# Tuning a nanobody against a HicA-related protein

The target is a HicA-related toxin-antitoxin protein from Hyphomicrobiales, and the sequence used may be just one domain of it. The binder is a 118-residue nanobody. All structures and outcomes here are computed, so every change in binding is a prediction rather than a measurement.

Target: MPLPGEDAGAPVPMSSKRLEKMRTNPRNDWTIEDIVKVCRDLGMNCHRPSSGSHYTVSSGFLVGALTVPYKRPIKPVYIRQLVSLADAHVRASSGGAGE

Starting nanobody: EVQLVESGGGLVQPGGSLRLSCAASDYTSSNNDMGWYRQAPGKGREFVAAINRRGSTRYADSVKGRFTISRDNSKNTVYLQMNSLRAEDTAVYYCAAVRIVDGFKLYWGQGTQVTVSS

In silico complex, binder last:
């Protein structure tokens, strides 16, 4: 029997309000801390190497990873890529690699 | 468009080894993350391993220590060395590539069957 709280195909519980704001306005003044919070909300990995100017965002369910420069503000291209990665992560965590 | 062709699947006894290969066409191998997924009958595809363009690797917990992903950029080829195989590793294994510039668009191969049984 599935555990209580396991939801097959329920996209809303895996969403992040911050991610939705990033989706609608990727040009906002987003910071690396905003990205860290999105990763925490969704169960994605967000890792800063011991030295360097980049964070790595990845999913335990996906091949691809995103490398994001640390410098504020985060350029909109990286915000859009984060949204895409997060959407793929949520879809994959519910039972399949995306189509 | 990226085309991916897997090879190296087959039948193997528990505890045995196989090496899968994935050749990529129309592609500068140094510019993409590549990896492997697998799909057992009646289940969804699950992540197995990934390697980025710089050679950094990631693995699913279920295969860590047994599987090794590597790449040969001169041949546009990614390999999955699978050791200490178990019955639960039985699946179709799919090579995958990601084009990050298009929002993590995934490209898939046709799959290669791996069967672990006596």
């Amino acid at each position: 029997m599935p555990l209580p709280g396991e939801d097959a195909g329920a996209p809303v519980p895996m969403s992040s309000k911050r991610l939705e704001k990033m989706r609608t306005n990727p040009r906002n003044d987003w910071t690396i801390e905003d990205i860290v919070k999105v990763c925490r909300d969704l169960g994605m990995n967000c890792h800063r190497p011991s030295s360097g100017s980049h964070y790595t965002v990845s999913s335990g369910f996906l091949v691809g990873a995103l490398t994001v420069p640390y410098k504020r503000p985060i350029k909109p291209v990286y915000i859009r890529q984060l949204v895409s990665l997060a959407d793929a992560h949520v879809r994959a965590s519910s039972g399949g690699a995306g189509e | 468009e990226v085309q991916l062709v897997e090879s190296g699947g087959g039948l193997v006894q528990p505890g045995g080894s196989l090496r899968l290969s994935c050749a990529a066409s129309d592609y500068t191998s140094s510019n993409n993350d590549m990896g492997w997924y697998r799909q057992a009958p009646g289940k969804g595809r699950e992540f197995v391993a990934a390697i980025n363009r710089r050679g950094s690797t990631r693995y699913a917990d279920s295969v860590k220590g047994r599987f090794t992903i590597s790449r040969d950029n001169s041949k546009n080829t990614v390999y999955l060395q699978m050791n200490s195989l178990r019955a639960e590793d039985t699946a179709v294994y799919y090579c995958a590539a990601v084009r990050i510039v298009d929002g993590f668009k995934l490209y898939w191969g046709q799959g290669t069957q791996v069967t672990v049984s006596s």

The target site has a loop running from Ser59 to Ala65, flanked by strand residues Ser58 and Leu66, and a helical surface containing Gln81, Ser84, Leu85 and Ala88. Numbering is sequential along each chain and follows no antibody scheme. Mutations are always in the nanobody, and each trial is compared with the baseline, the best design so far.

## Trial 1: D33N, A50S, I100G

The nanobody's Asp33, in CDR1, rests on target Gly64 and hydrogen-bonds to the Ala65 backbone. Ala50, in CDR2, lies against target Val63, and the backbone of Ile100, in CDR3, bonds to target Gln81.

The variant comes out far behind in the prediction, with no reliable pose. Lost charge, added polarity beside Val63 and a floppier CDR3 could each contribute.

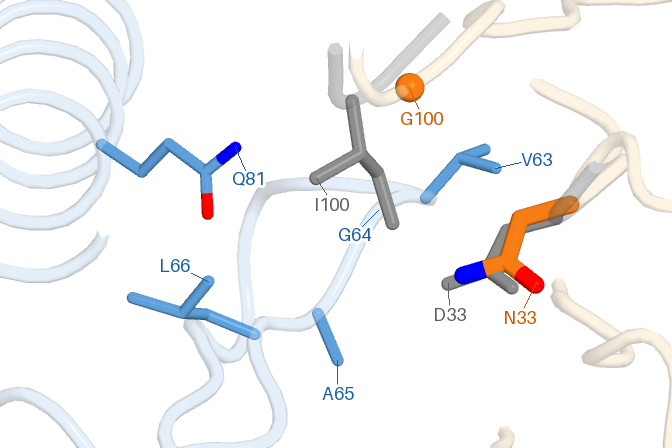
D33N and I100G overlaid on the baseline pose near target Val63 to Leu66 and Gln81, with old side chains gray, new ones orange and target residues blue. The close-ups each come from a single predicted structure, whose polar contacts are dashed; some don't hold up in repeat predictions, and the text doesn't count them.

## Trial 2: D33E, G35N, A96Y

Asp33, which contacts target Gly64 and Ala65, grows by one carbon. Gly35 in CDR1 and Ala96 in CDR3, both just brushing target Val63, also become larger.

The prediction puts this variant far behind, and its placement is uncertain. Crowding around Val63 is plausible, though no single mutation can be blamed.

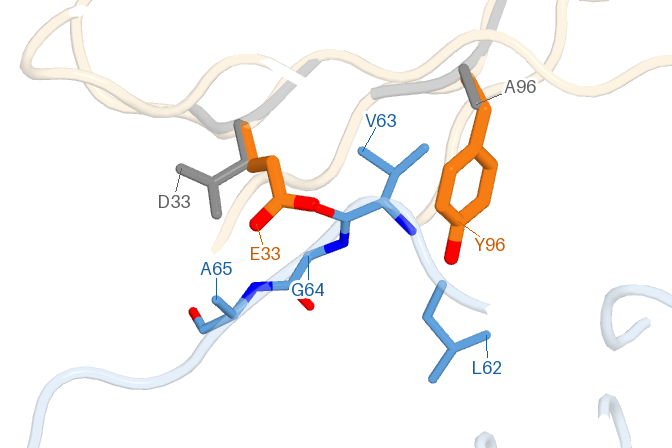
D33E and A96Y overlaid on the baseline pose beside target Leu62 to Ala65.

## Trial 3: D33F, R58S, L106F

Alongside Asp33, this trial changes Arg58 in CDR2, which lies against target Ser58 and hydrogen-bonds to the backbones of Ser59, Leu62 and Val63. Leu106, in CDR3, has no lasting target contact.

This design comes out behind in the prediction and has no dependable pose. Phenylalanine cannot supply Asp33's side-chain hydrogen bond, and serine is probably too short to replace arginine.

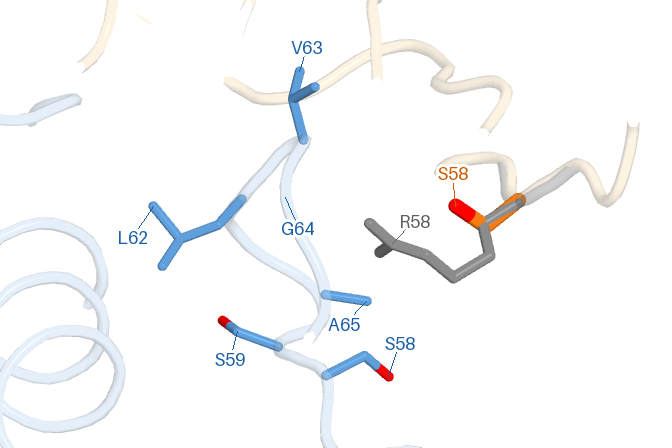
R58S overlaid on the baseline pose near target Ser58, Ser59 and Leu62 to Ala65.

## Trial 4: R58V

Here only the nanobody's Arg58 changes, trading the side chain that bonds to the target loop for a short, branched hydrocarbon.

Valine falls far behind in the prediction, leaving no trustworthy pose. Arginine's guanidinium group can donate hydrogen bonds to several backbone carbonyls at once, and losing them likely unmoors the loop.

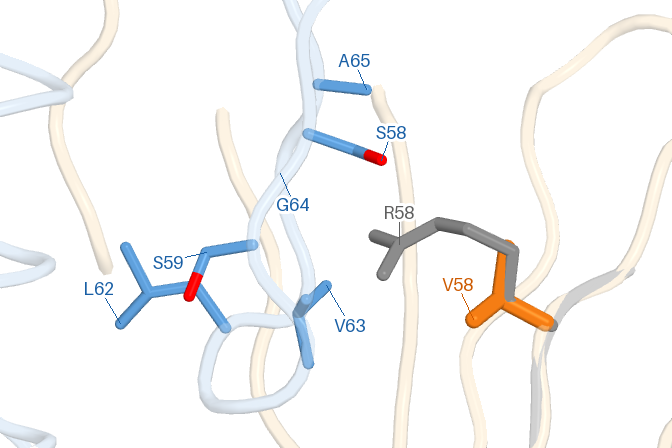
R58V overlaid on the baseline pose near target Ser58, Ser59 and Leu62 to Ala65.

## Trial 5: F104Q

Phe104, in CDR3, spans both parts of the site, touching target Gly64, Ala65, Leu66, Gln81 and Leu85. It becomes a polar glutamine.

The two designs come out about level in the prediction, so the baseline stays. Gln104 lies against target Ser84 and Leu85. The contacts do not explain why this smaller footprint costs nothing, but the phenyl ring appears dispensable.

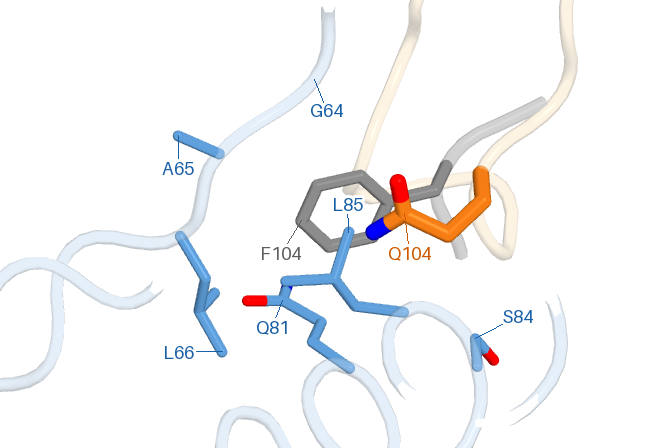
F104Q among target Gly64 to Leu66, Gln81, Ser84 and Leu85.

## Trial 6: G103A

Gly103, in CDR3, grazes target Ser84. The mutation adds a methyl group.

Alanine comes out ahead in the prediction, and this variant becomes the baseline. Ala103 only brushes target Ser84 and Arg91, hardly enough to explain the gain. It may instead steady CDR3, since alanine allows fewer backbone conformations than glycine.

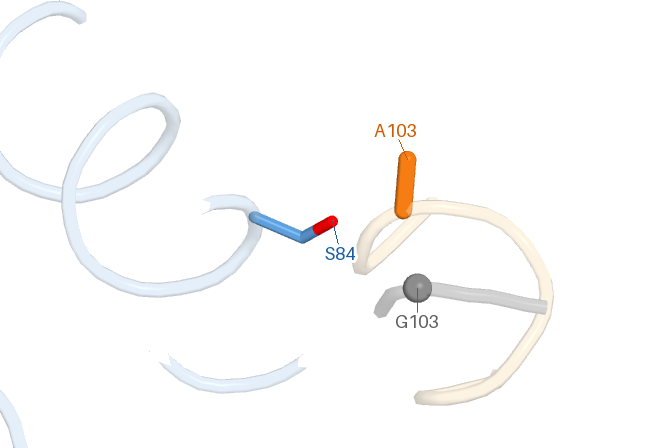
G103A beside target Ser84.

## Trial 7: R58Q, I100V, L106F

Arg58 still holds the target loop through its backbone. In this baseline, Ile100 lightly touches target Ala65 and Gln81, while Leu106 grazes target Ala97 and Gly98.

Together the mutations land far behind in the prediction, without a credible pose. Shorter, uncharged glutamine is a natural suspect given trial 4, but the other two mutations may contribute.

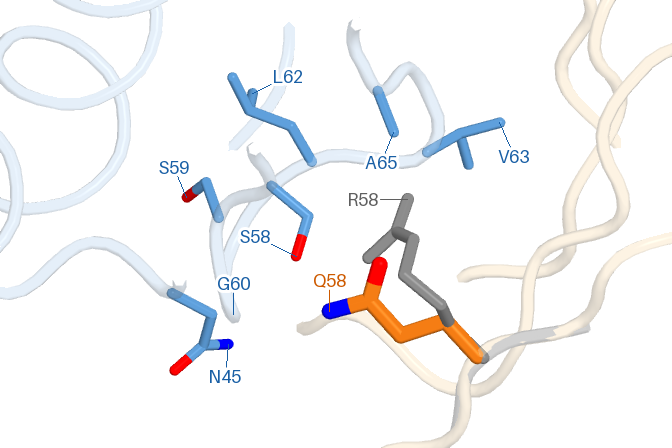
R58Q overlaid on the baseline pose near target Ser58 to Gly60, Leu62 and Val63.

## Trial 8: R58K

Lysine keeps the positive charge of Arg58, the partner of the target's Ser59, Leu62 and Val63 backbones, but ends in a single amino group.

It comes out far behind in the prediction, and no pose is well supported. Charge alone seems insufficient: the loop probably needs arginine's flat, widely spaced array of donors.

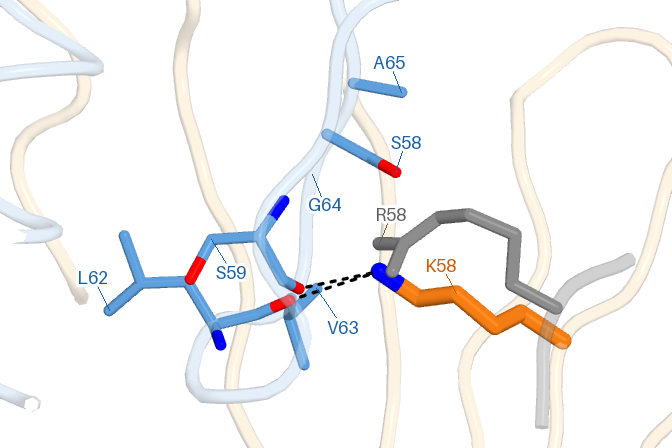
R58K near target Ser58, Ser59 and Leu62 to Ala65.

## Trial 9: D33W, R58W, F104W

Tryptophan replaces Asp33 and Arg58, both bonded to the target loop, and Phe104, which now rests on target Gly64, Ser84 and Leu85.

The prediction leaves this design far behind, with its docking unresolved. Losing the loop's hydrogen bonds could account for that, so little can be concluded about tryptophan at position 104.

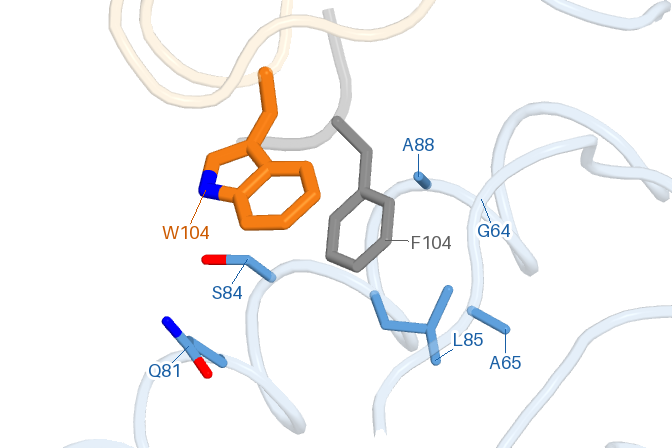
F104W overlaid on the baseline pose near target Gly64, Ala65, Gln81, Ser84, Leu85 and Ala88.

## Trial 10: R58L

Leucine offers a larger greasy surface than valine in place of Arg58, which lies on target Ser58 and bonds to the adjoining loop.

This variant finishes far behind in the prediction and lacks a convincing pose. Hydrophobic bulk apparently cannot substitute for hydrogen bonds to the exposed backbone.

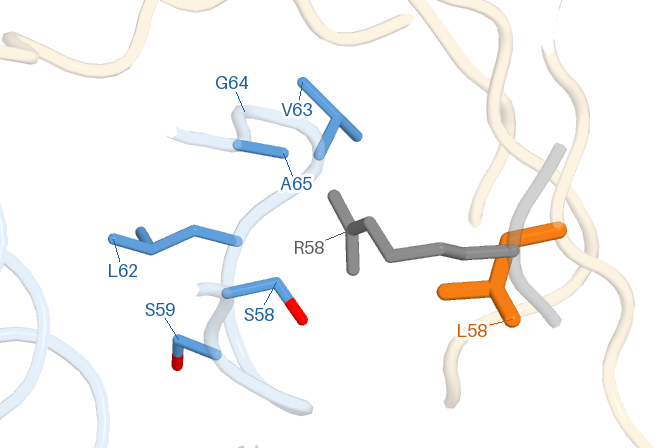
R58L near target Ser58, Ser59 and Leu62 to Ala65.

## Trial 11: N52S, A103G, F104Y

Asn52, in CDR2, has no persistent target contact. Ala103, which brushes target Ser84 and Arg91, returns to glycine. Phe104, against target Gly64, Ser84 and Leu85, gains a hydroxyl.

The combination comes out far ahead in the prediction and becomes the baseline. Tyr104 nestles against target Leu62, Ser84, Leu85 and Ala88 and hydrogen-bonds to the Val63 backbone, while its own backbone bonds to Ser84. Ser52 stays clear of the target, and Gly103 grazes Ser84. Elsewhere, Arg58 loses its bond to target Val63, and framework Tyr37 loses contact with target Ala97.

Tyrosine plausibly suits a spot where hydrophobic side chains border exposed backbone, but its share of the gain is not isolated.

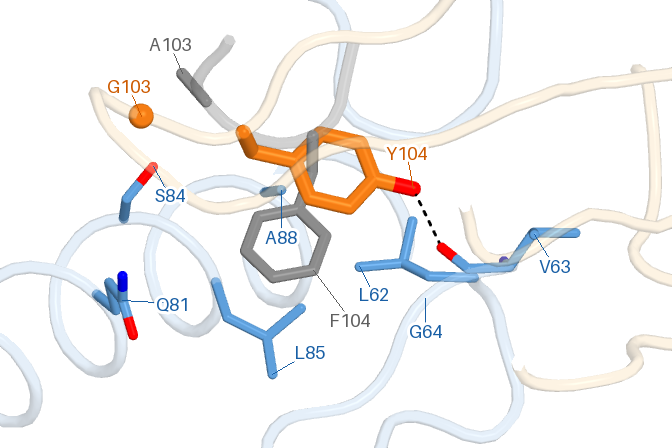
F104Y and A103G near target Leu62 to Gly64, Gln81, Ser84, Leu85 and Ala88.

## Trial 12: L106E

Leu106, which makes no sustained target contact in this baseline, becomes a negatively charged glutamate.

The prediction places the variant ahead, and it is carried forward as the baseline. Glu106 only skims target Leu62 and Val63. However, Arg58 regains its bond to the Val63 backbone, and Tyr104 shifts its hydrogen bond from Val63 to target Gly64, against which it now also rests. The benefit may therefore be indirect, through better seating of these residues.

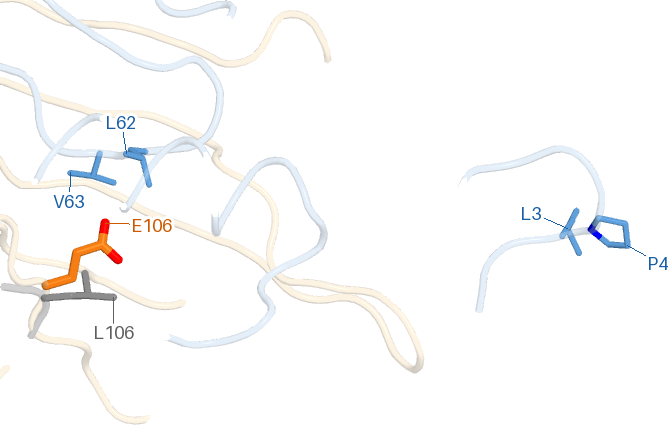
L106E near target Leu3, Pro4, Leu62 and Val63.

## Trial 13: I100T, G103R, Y104D

Ile100 now lies against target Leu66 and Gln81, Gly103 grazes Ser84, and Tyr104 bridges the target's loop and helical surface. All three become polar or charged.

This variant drops far behind in the prediction, with no reliable placement. Aspartate beside target Leu62 and Leu85 could be costly, since burying charge is harder than burying the neutral glutamine tolerated earlier. The other mutations cannot be ruled out.

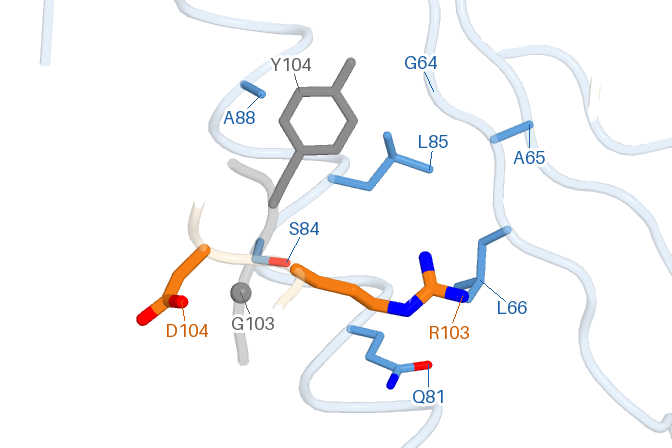
Y104D and G103R overlaid on the baseline pose near target Gly64 to Leu66, Gln81, Ser84, Leu85 and Ala88.

## Trial 14: D33E

Asp33, hydrogen-bonded to the target's Ala65 backbone, is lengthened with its charge preserved, this time alone.

Glutamate comes out behind in the prediction. It keeps the bond and presses against target Gly64 and Ala65, but the pose shifts. Tyr37 leaves target Leu62 and moves its hydrogen bond from Val63 to Gly64, while framework Phe47 loses target Gly60. New contacts from Tyr104 and Glu106 to Val63 do not appear to compensate. The extra carbon likely pushes the loop out of register.

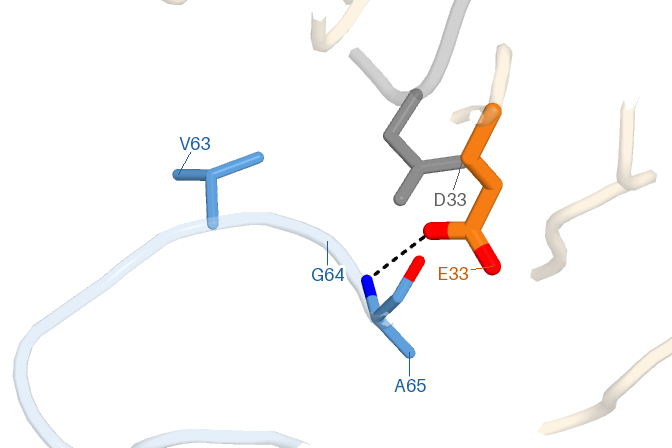
D33E beside target Val63, Gly64 and Ala65.

## Trial 15: I100V, V101T, E106M

In CDR3, Ile100 rests on target Leu66 and Gln81, Val101 brushes Gln81, and Glu106 skims Leu62 and Val63.

The trio ends up far behind in the prediction, and the pose is uncertain. Trimming Ile100 or giving up the helpful glutamate may matter, but the effects cannot be separated.

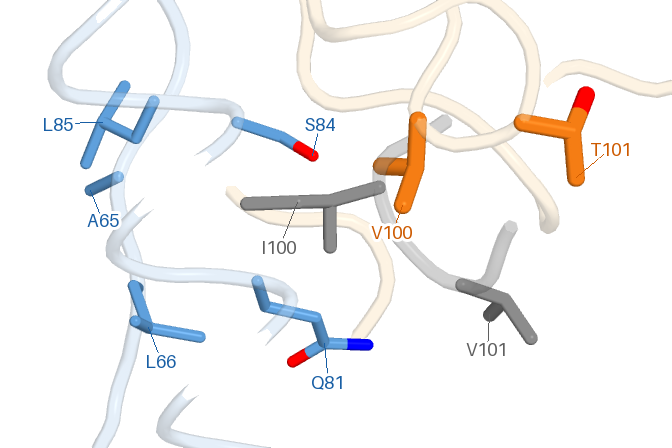
I100V and V101T overlaid on the baseline pose near target Ala65, Leu66, Gln81, Ser84 and Leu85.

## Trial 16: G35S

Gly35, in light contact with target Val63, gains a small polar side chain.

Serine comes out far behind in the prediction. It still only grazes Val63, but the pose moves. Asp33 loses its bond to target Ala65, and Tyr37 loses both its Val63 bond and its Leu62 contact, although Tyr104 and Glu106 gain bonds to the Val63 backbone. Glycine probably leaves room that the target loop needs.

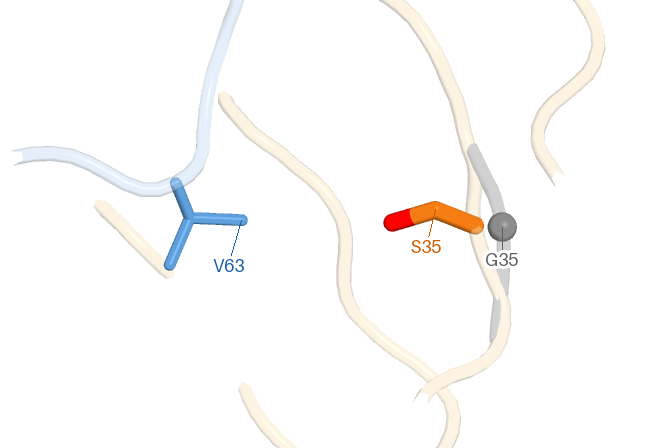
G35S beside target Val63, with the old nanobody overlaid on the new pose.

## What this target wants from a binder

The best design is the one from trial 12, carrying N52S, F104Y and L106E. It comes out far ahead of the start in the prediction, and its modelled interface is confident.

Final nanobody: EVQLVESGGGLVQPGGSLRLSCAASDYTSSNNDMGWYRQAPGKGREFVAAISRRGSTRYADSVKGRFTISRDNSKNTVYLQMNSLRAEDTAVYYCAAVRIVDGYKEYWGQGTQVTVSS

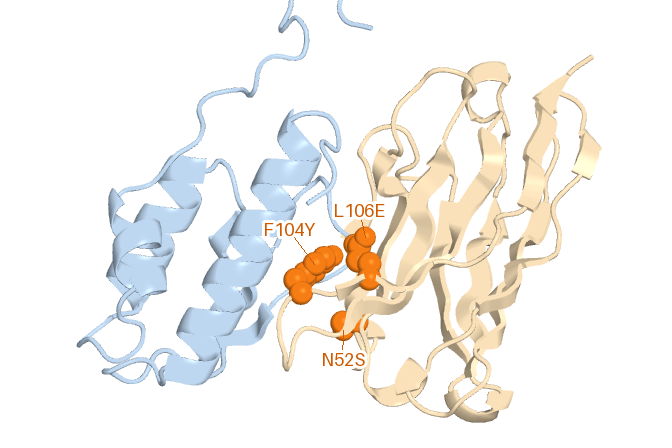
The final complex, with the target pale blue, the nanobody pale orange and side chains that differ from the start as orange spheres.

The predictions favor gripping the target loop by its backbone. On the nanobody, that means arginine at 58, a short aspartate at 33 and tyrosine at 37. Phe47, Ala50 and Val98 surround target Val63 with nonpolar surface, and glycine at 35 appears to leave it room. Tyr37, Phe47 and Val98 are never mutated, so their roles are inferred from contacts alone.

In CDR3, the predictions favor a design with Tyr104 linking the loop to target Ser84, Leu85 and Ala88, and Ile100 against Leu66 and Gln81, though neither residue's contribution is isolated. Glutamate is preferred to leucine at the peripheral position 106.

The predictions argue against replacing Arg58, even with lysine, lengthening Asp33 or filling the space at Gly35. Extra contacts seem to be worth little if they dislodge the loop from its existing partners.